# Nanobody variants against a Fibrobacter DUF4258 protein

## The target surface

The binder covered a surface of the Fibrobacter DUF4258 domain-containing protein made up of several strands, the end of a helix and the neighboring loops. Aromatic and aliphatic side chains lay there among polar residues and backbone groups open to hydrogen bonding. The binder was a nanobody (VHH) that met this surface with its three complementarity-determining regions (CDRs) and part of its framework.

Target sequence: MNIKISEHAKQRMDERGVSEEQVRNFFDSNEPISYWKISDFDNSVILVDTVFDGCKFRLVYNALTDTLITLFPRR

Starting nanobody: QVQLVESGGGMVQPGGSLRLSCAASGFTFSRYPPSWVRRAPGKGPEWVSTISYPGININYADSVKGRFTISRDNAKNTLYLQMNSLKPEDTALYYCAAIGRRRWRLHWGQGTQVTVSS

The two are predicted to dock like this:
């Protein structure tokens, strides 16, 4: 799968030690998704939770444009 | 190829109950955690509940917690929402939503109308 990673998301990934490879592996994985929801503000944007290196993250993904918008840690 | 069909809506008085169903084809809920989402008149979508595989993570919006119960039947590939103690603010078009992991596409049903009115 060929997603776009926004410049903002790349900055957040660098700050948190998350590699582009980890992100692309997540989106290419067949593993079950533990939690997701639709953004309250945009029907095309989903929030999806995953774990990178033992830390929980929330990814903000636009399913219409195939773009990772940002990510942030949870807890 | 993915198809989601909601049913079970209707008109009910405050305090009543309804059970919604969403039948899926073209993928299985057990691999892709589905959600219930509702849209009240004049409003954008509001997430209601999600159930993950294998049912370990169940989450509800605060506005429905304690009143609504999400469940699924893997043999029938069907998602359910049991709605109790219904209030007028629960009036909305209810639909199930799912992410296809291939291409990460968001799929919606056509929805089932729930109207809570005296």
């Amino acid at each position: 799968m060929n997603i776009k990673i926004s410049e903002h998301a790349k900055q957040r990934m660098d700050e948190r030690g998350v590699s582009e490879e980890q992100v692309r592996n997540f989106f290419d994985s067949n593993e079950p998704i533990s939690y997701w929801k639709i953004s309250d503000f945009d029907n095309s944007v989903i929030l999806v939770d995953t774990v990178f290196d033992g830390c929980k993250f929330r990814l903000v993904y636009n399913a219409l444009t195939d773009t990772l918008i940002t990510l942030f840690p949870r807890r | 190829q993915v198809q989601l069909v909601e049913s079970g809506g209707g008109m009910v008085q405050p305090g009543g109950s309804l059970r919604l169903s969403c039948a899926a084809s073209g993928f299985t809920f057990s691999r892709y955690p589905p959600s219930w989402v509702r849209r009240a008149p004049g409003k954008g979508p509001e997430w209601v509940s999600t159930i993950s595989y294998p049912g370990i993570n169940i989450n509800y919006a605060d506005s429905v917690k304690g009143r609504f119960t999400i469940s699924r039947d893997n043999a029938k590939n069907t998602l359910y929402l049991q709605m109790n103690s219904l209030k007028p603010e629960d009036t909305a078009l209810y639909y199930c939503a799912a992410i296809g992991r291939r291409r990460w596409r968001l799929h919606w049903g056509q929805g089932t109308q729930v109207t809570v009115s005296s």

All structures and binding outcomes came from prediction, and none was measured. Numbering is sequential along each chain and follows no antibody scheme. Each design added one mutation to the best design so far, called the incumbent, and was compared with it.

## CDR1 and CDR2 beside target residues 33 to 36

Relative to the starting nanobody, P33E in CDR1 was predicted to bind far better. The proline had rested against target I33 and W36, with a hydrogen bond from its backbone to W36. Glutamate kept the packing without that bond, and contacts shifted across the interface. The backbone of binder W47 bonded to target D40, binder T50 met target W36, and binder N57 bonded to the backbone of target I33. Binder R101, W104 and L106 lost contacts with target F26, V48 and I46, respectively. Removing the rigid proline may have let the nanobody seat itself more favorably. P33E was carried forward.

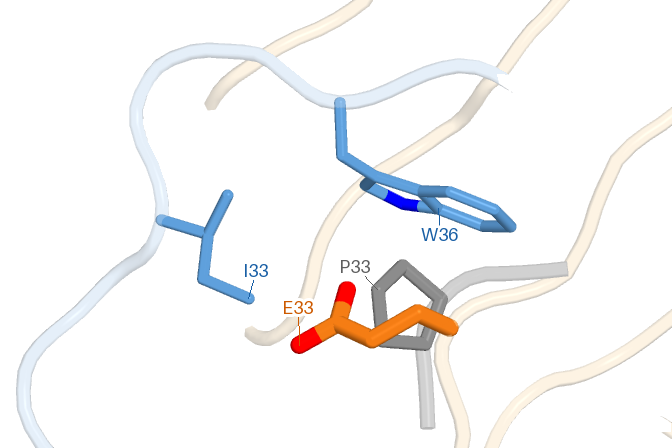
P33E beside target I33 and W36, with the old binder laid onto the new pose, the old side chain in gray, the new one in orange and target residues in blue. Only one of the repeated predictions is pictured each time, with dashes for its possible hydrogen bonds; the text goes by what most predictions agree on, which may be fewer bonds.

With N57I in CDR2, predicted affinity for the target worsened. Isoleucine still touched target S34 but could not reproduce the asparagine's hydrogen bond to the backbone of target I33. The bond between binder W47 and target D40 also disappeared, so the decline could not be assigned to the local change alone. The incumbent was retained.

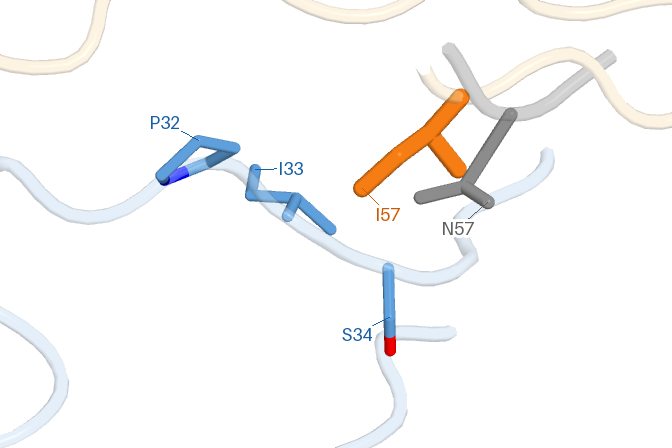
N57I beside target P32, I33 and S34.

## The strand around target W36 and its adjoining loop

Modelled engagement of the target intensified with I99L in CDR3. Leucine lay against target W36 and I46, as isoleucine had, while binder W104 gained contact with target V48 and binder L106 with target I46 and A63. The two isomers differ in where the side chain branches, and moving the branch away from the backbone may have helped the rest of CDR3 settle onto the hydrophobic surface. The design carrying P33E and I99L became the incumbent.

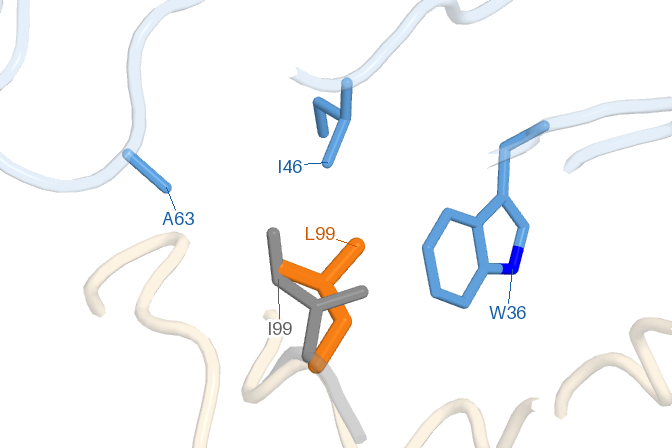
I99L with target W36, I46 and A63.

Relative to this new incumbent, N57I was expected to bind about the same. It again gave up the hydrogen bond to the backbone of target I33 and stayed against target S34. This time binder W47 kept its bond to target D40, and binder E33 gained one to target W36. The cost of replacing the asparagine therefore appeared to depend on the surrounding interface. The mutation was not kept.

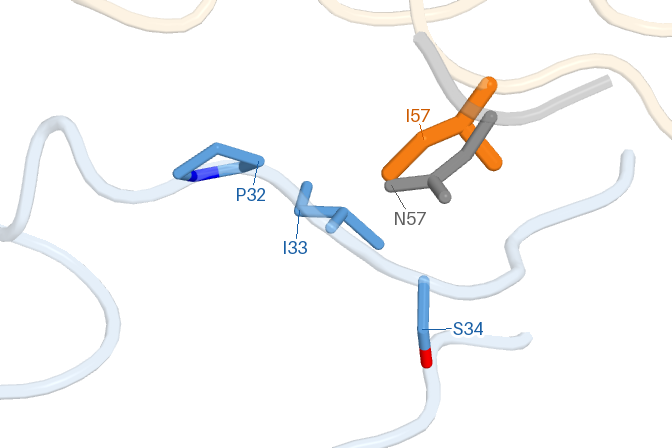
N57I in the I99L background, with target P32, I33 and S34.

Computed affinity worsened sharply with L99N. Leucine had been in contact with target W36 and I46, whereas the asparagine variant could not be placed reliably on the target, leaving no new contacts to examine. Asparagine is close to leucine in size, which suggested that the difficulty lay in burying a polar amide among nonpolar side chains. Binder L99 was retained.

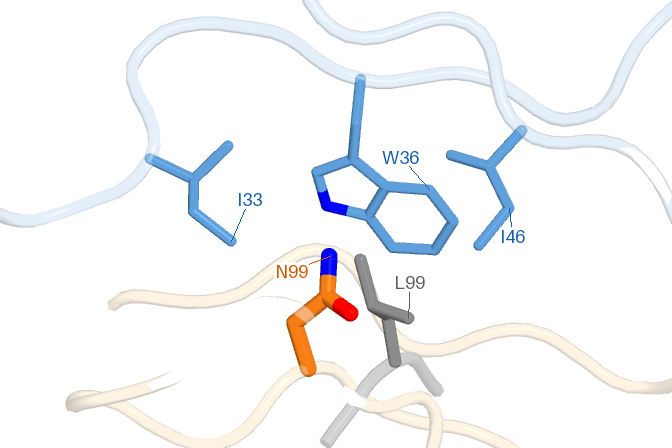
L99N with target I33, W36 and I46.

Predicted engagement by the E33D variant persisted essentially unchanged. The shorter acid in CDR1 leaned on target W36 as glutamate had, and binder S52 picked up a hydrogen bond to the backbone of target I33. The exact reach of the side chain seemed to matter little, consistent with the earlier gain arising from the removal of proline, although a role for the negative charge was not excluded. The incumbent kept E33.

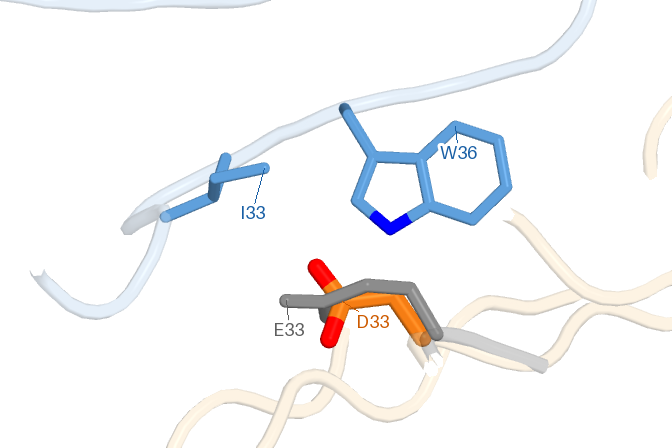
E33D beside target I33 and W36.

## CDR3 at target D66 and I46

Compared with the incumbent, R105F in CDR3 was predicted to bind far worse. Arginine had formed a salt bridge with target D66, and with phenylalanine no dependable model of the complex emerged. An uncharged aromatic ring cannot pair with a carboxylate in that way, and its bulk may also have been awkward at this polar site. The mutation was dropped.

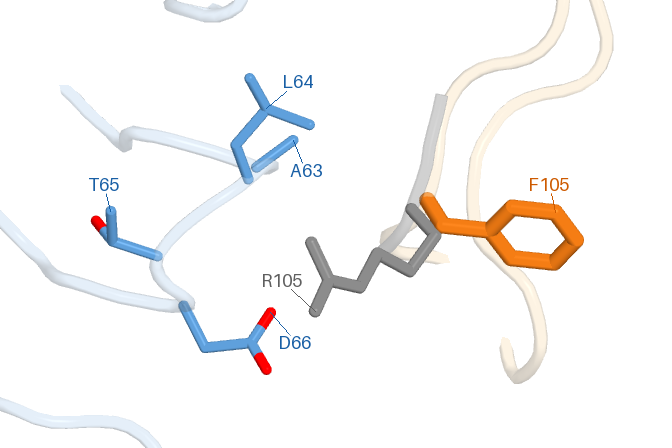
R105F near target A63, L64, T65 and D66.

For L99F, modelled affinity worsened greatly. The ring preserved the leucine's contacts with target W36 and I46 and also reached target I33. However, binder N57 and N59 lost their hydrogen bonds to the backbone of target I33 and S34, respectively. A plausible reading was that the larger side chain crowded the site and displaced CDR2, so that hydrophobicity helped here only with a suitable size and shape. Leucine stayed in place.

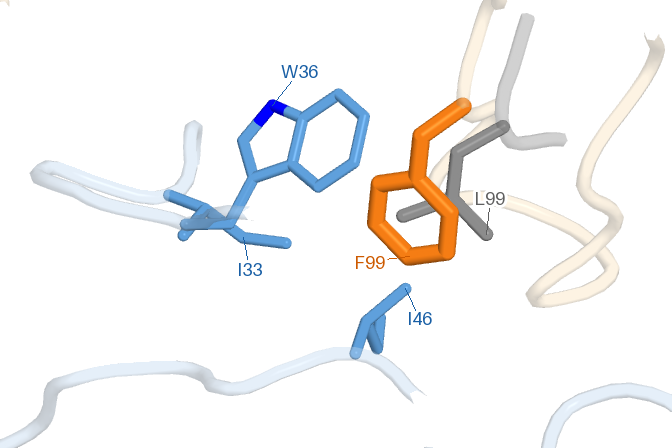
L99F with target I33, W36 and I46.

## The CDR2 backbone contacts and the CDR3 flank

Engagement of the target by the N59E variant waned markedly in the prediction. This CDR2 asparagine had lain against target Y35 and hydrogen-bonded to the backbone of target S34, and glutamate kept only the Y35 contact. An amide can donate a hydrogen bond whereas a carboxylate cannot, so the mutation may have left an unpartnered charge near the target backbone. It was not carried forward.

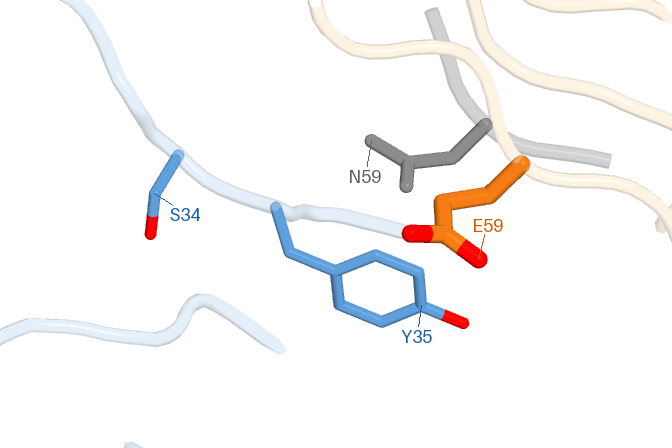
N59E beside target S34 and Y35.

Relative to the incumbent, L106F in CDR3 was expected to bind far worse. Leucine had fitted among target W36, I38, S44, I46 and A63. Phenylalanine kept most of these partners but exchanged W36 for target N43. Binder V37 also parted from target I38, and binder N57 lost both its bond to target I33 and its contact with target S34. As at binder position 99, an aromatic ring seemed too large to fit without disturbing CDR2. The incumbent stood.

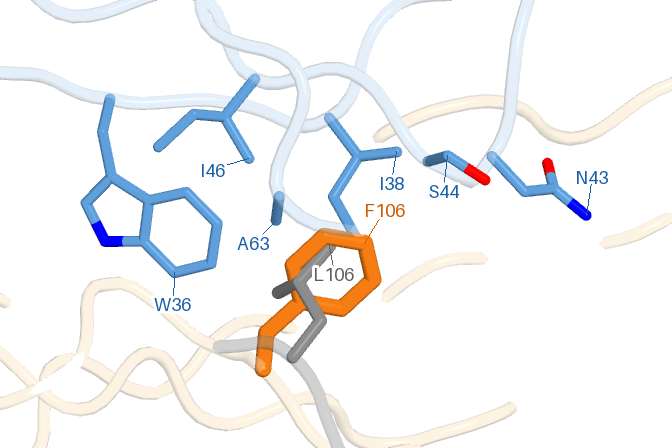
L106F among target W36, I38, N43, S44, I46 and A63.

Predicted affinity fell steeply with S52W in CDR2. Serine had only grazed target I33, while tryptophan pressed against it and bonded to its backbone. At the same time, binder T50 and N57 lost their hydrogen bonds to the backbone of target W36 and I33, and N57 left target S34. The indole probably made its own contacts at the expense of its neighbors' close approach. Serine was retained.

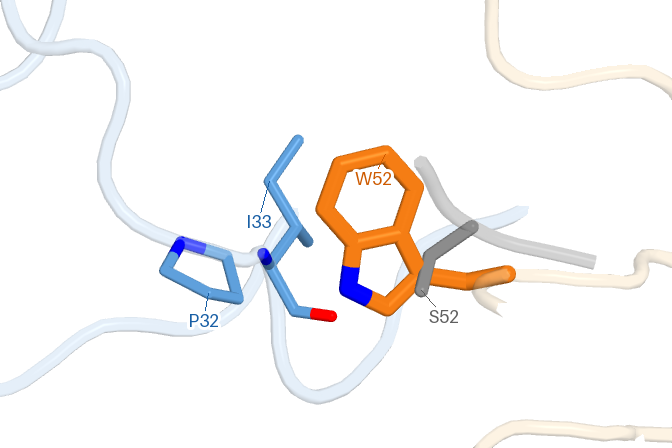
S52W beside target P32 and I33.

Computed engagement waned with R105I. The salt bridge to target D66 was lost, and isoleucine found no lasting partner on the target. A new hydrogen bond from binder S52 to the backbone of target I33 evidently did not compensate. The penalty was smaller than with phenylalanine, but both replacements pointed to the value of a positive charge opposite target D66. Binder R105 remained.

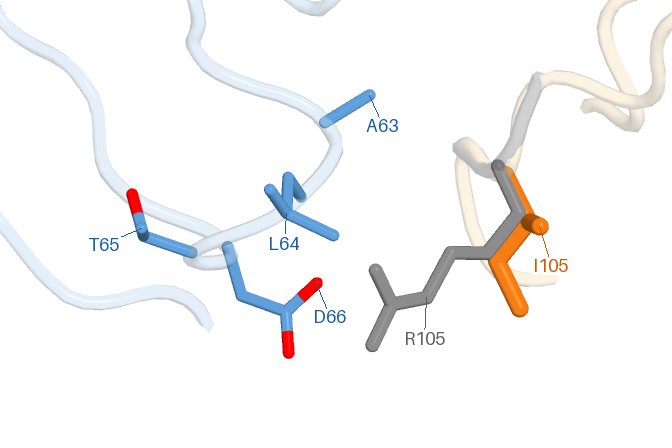
R105I near target A63, L64, T65 and D66.

## CDR1 and CDR2 around target W36

Relative to the incumbent, P34M in CDR1 was predicted to bind better. Both proline and methionine made only marginal contact with target W36, and the sole addition was a hydrogen bond from binder E33 to that tryptophan. The direct contacts did little to explain the gain. Replacing proline may have relaxed the CDR1 backbone, or methionine may have improved packing within the nanobody, where this position usually points inward. P34M joined P33E and I99L in the incumbent.

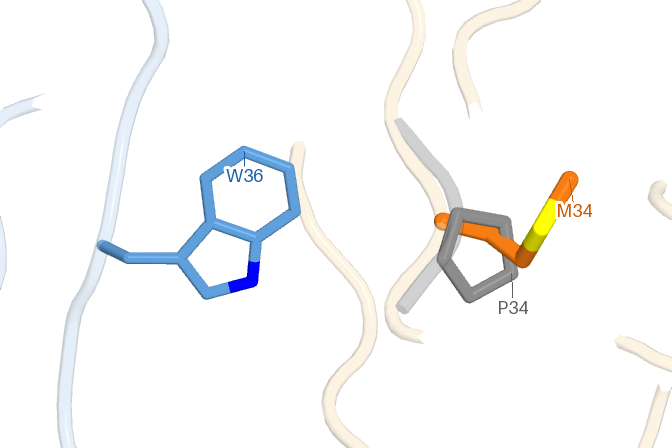
P34M near target W36.

With T50S in CDR2, predicted affinity was maintained. Serine retained the hydroxyl group and, like threonine, both touched target W36 and hydrogen-bonded to its backbone, so the methyl group appeared dispensable. The bond from binder E33 to target W36 disappeared at no evident cost, which argued against that bond being the whole benefit of P34M. The incumbent kept T50.

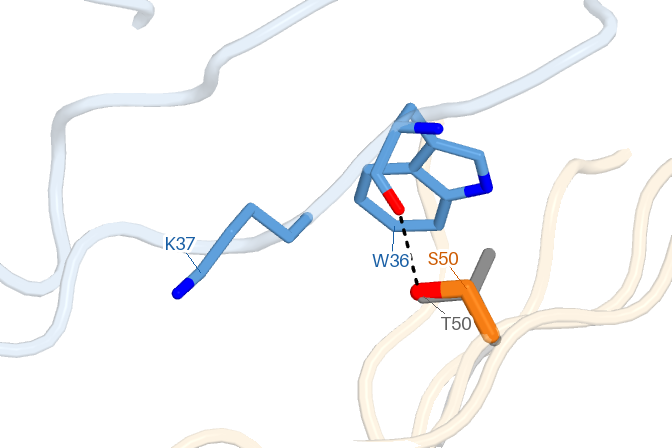
T50S beside target W36 and K37.

## CDR3 on the hydrophobic surface

Modelled engagement by the L106A variant waned severely. Where leucine had spanned target W36, I38, S44, I46 and A63, alanine merely brushed I38. Binder W104 also lost contact with target I46, and binder E33 its bond to target W36. Alanine presumably left the site underfilled. Together with L106F, this suggested a narrow preference for a side chain of intermediate size, and leucine was kept.

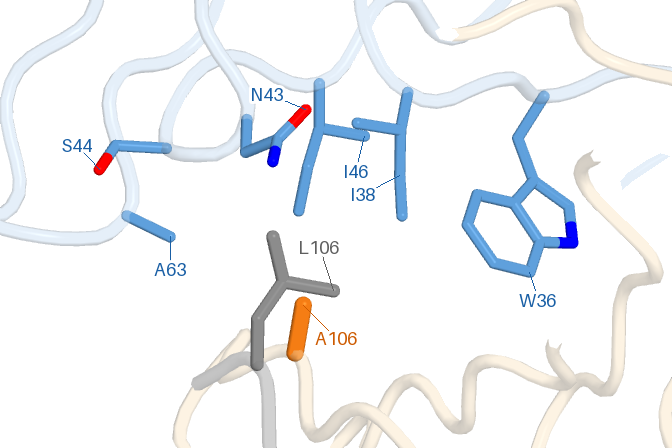
L106A with target W36, I38, N43, S44, I46 and A63.

Against the incumbent, W104L was predicted to bind far worse. Tryptophan had occupied a pocket lined by target M1, F26, F27, I33, I46, V48 and Y61 and had hydrogen-bonded to the backbone of F27. Leucine reached only F27, I46 and Y61. Elsewhere, binder E33 and R101 gained bonds to the target backbone and binder Y53 met target P32, while binder N59 lost its bond to target S34 and binder L106 its contact with target S44. These rearrangements apparently could not replace the broad face and NH donor of the indole. The mutation was rejected.

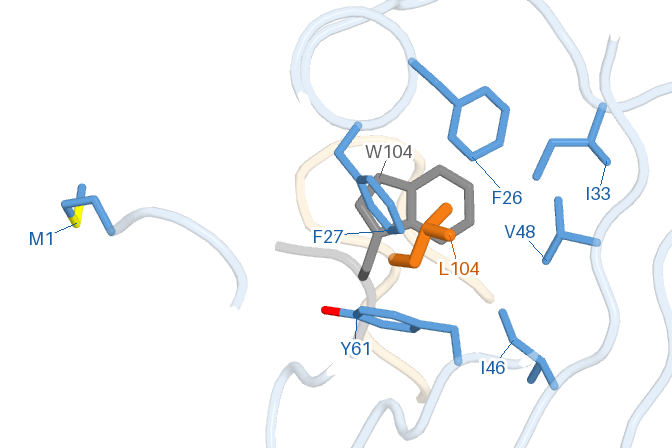
W104L among target M1, F26, F27, I33, I46, V48 and Y61.

## CDR2 beside target S34

Computed affinity held about level with N57V. Valine stayed against target S34 without the asparagine's hydrogen bond to the backbone of target I33, and binder L106 lost contact with target W36. Neither loss carried an evident penalty in this background, suggesting that a small nonpolar side chain sufficed here. The incumbent was unchanged.

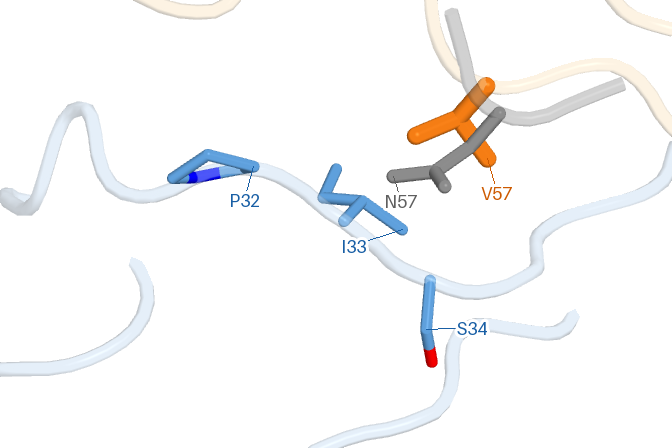
N57V beside target P32, I33 and S34.

With N57I, now in the design containing P34M, predicted engagement persisted much as before. Isoleucine touched target S34 and lacked the bond to target I33, with no changes elsewhere. That bond thus seemed dispensable once I99L was present, and its loss in the bulky L99F, L106F and S52W variants was more likely a sign of displacement than the main cause of their decline. Binder N57 was retained.

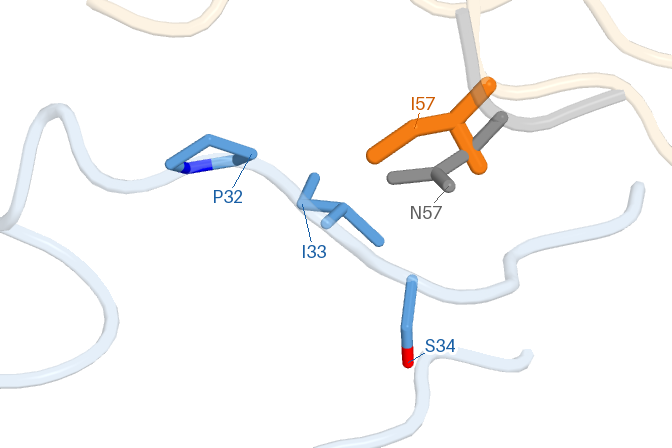
N57I in the P34M background, with target P32, I33 and S34.

## The interface as a whole

The best design overall carried P33E, P34M and I99L. It was predicted to bind far better than the starting nanobody, and its interface was modelled with confidence.

Final nanobody: QVQLVESGGGMVQPGGSLRLSCAASGFTFSRYEMSWVRRAPGKGPEWVSTISYPGININYADSVKGRFTISRDNAKNTLYLQMNSLKPEDTALYYCAALGRRRWRLHWGQGTQVTVSS

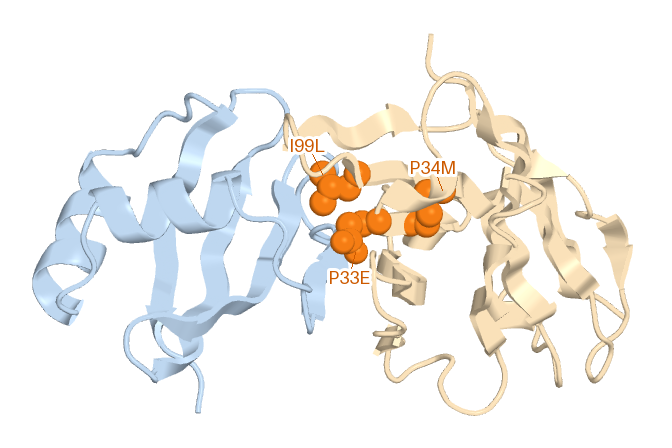
The whole final complex, with the target in pale blue, the binder in pale orange and the side chains changed by P33E, P34M and I99L as orange spheres.

The predictions favored a binder whose CDR3 closely matched the target's hydrophobic surface. That meant tryptophan at binder position 104, in the pocket by target F26, F27 and Y61, and leucines at binder positions 99 and 106, against target W36 and I46. They also favored arginine at binder position 105, opposite target D66. Framework residues V37, P45, W47 and W108 of the binder extended the interface along target Y35 to N43, but were not varied.

Along target I33 to W36, the predictions favored compact polar side chains in CDR2: asparagine over glutamate at binder position 59, either threonine or serine at 50, and serine over tryptophan at 52. Binder position 57 accepted asparagine, valine or isoleucine in the final background. In CDR1, either acid served at position 33, and methionine was preferred to proline at 34.

The features to avoid, by these predictions, were prolines at binder positions 33 and 34, a polar amide at 99, smaller side chains at 104 or 106, loss of the charge at 105, and aromatic bulk at 52, 99 or 106. Each of those bulky substitutions made a new local contact yet lowered predicted affinity, apparently because it disturbed the fit of the residues around it.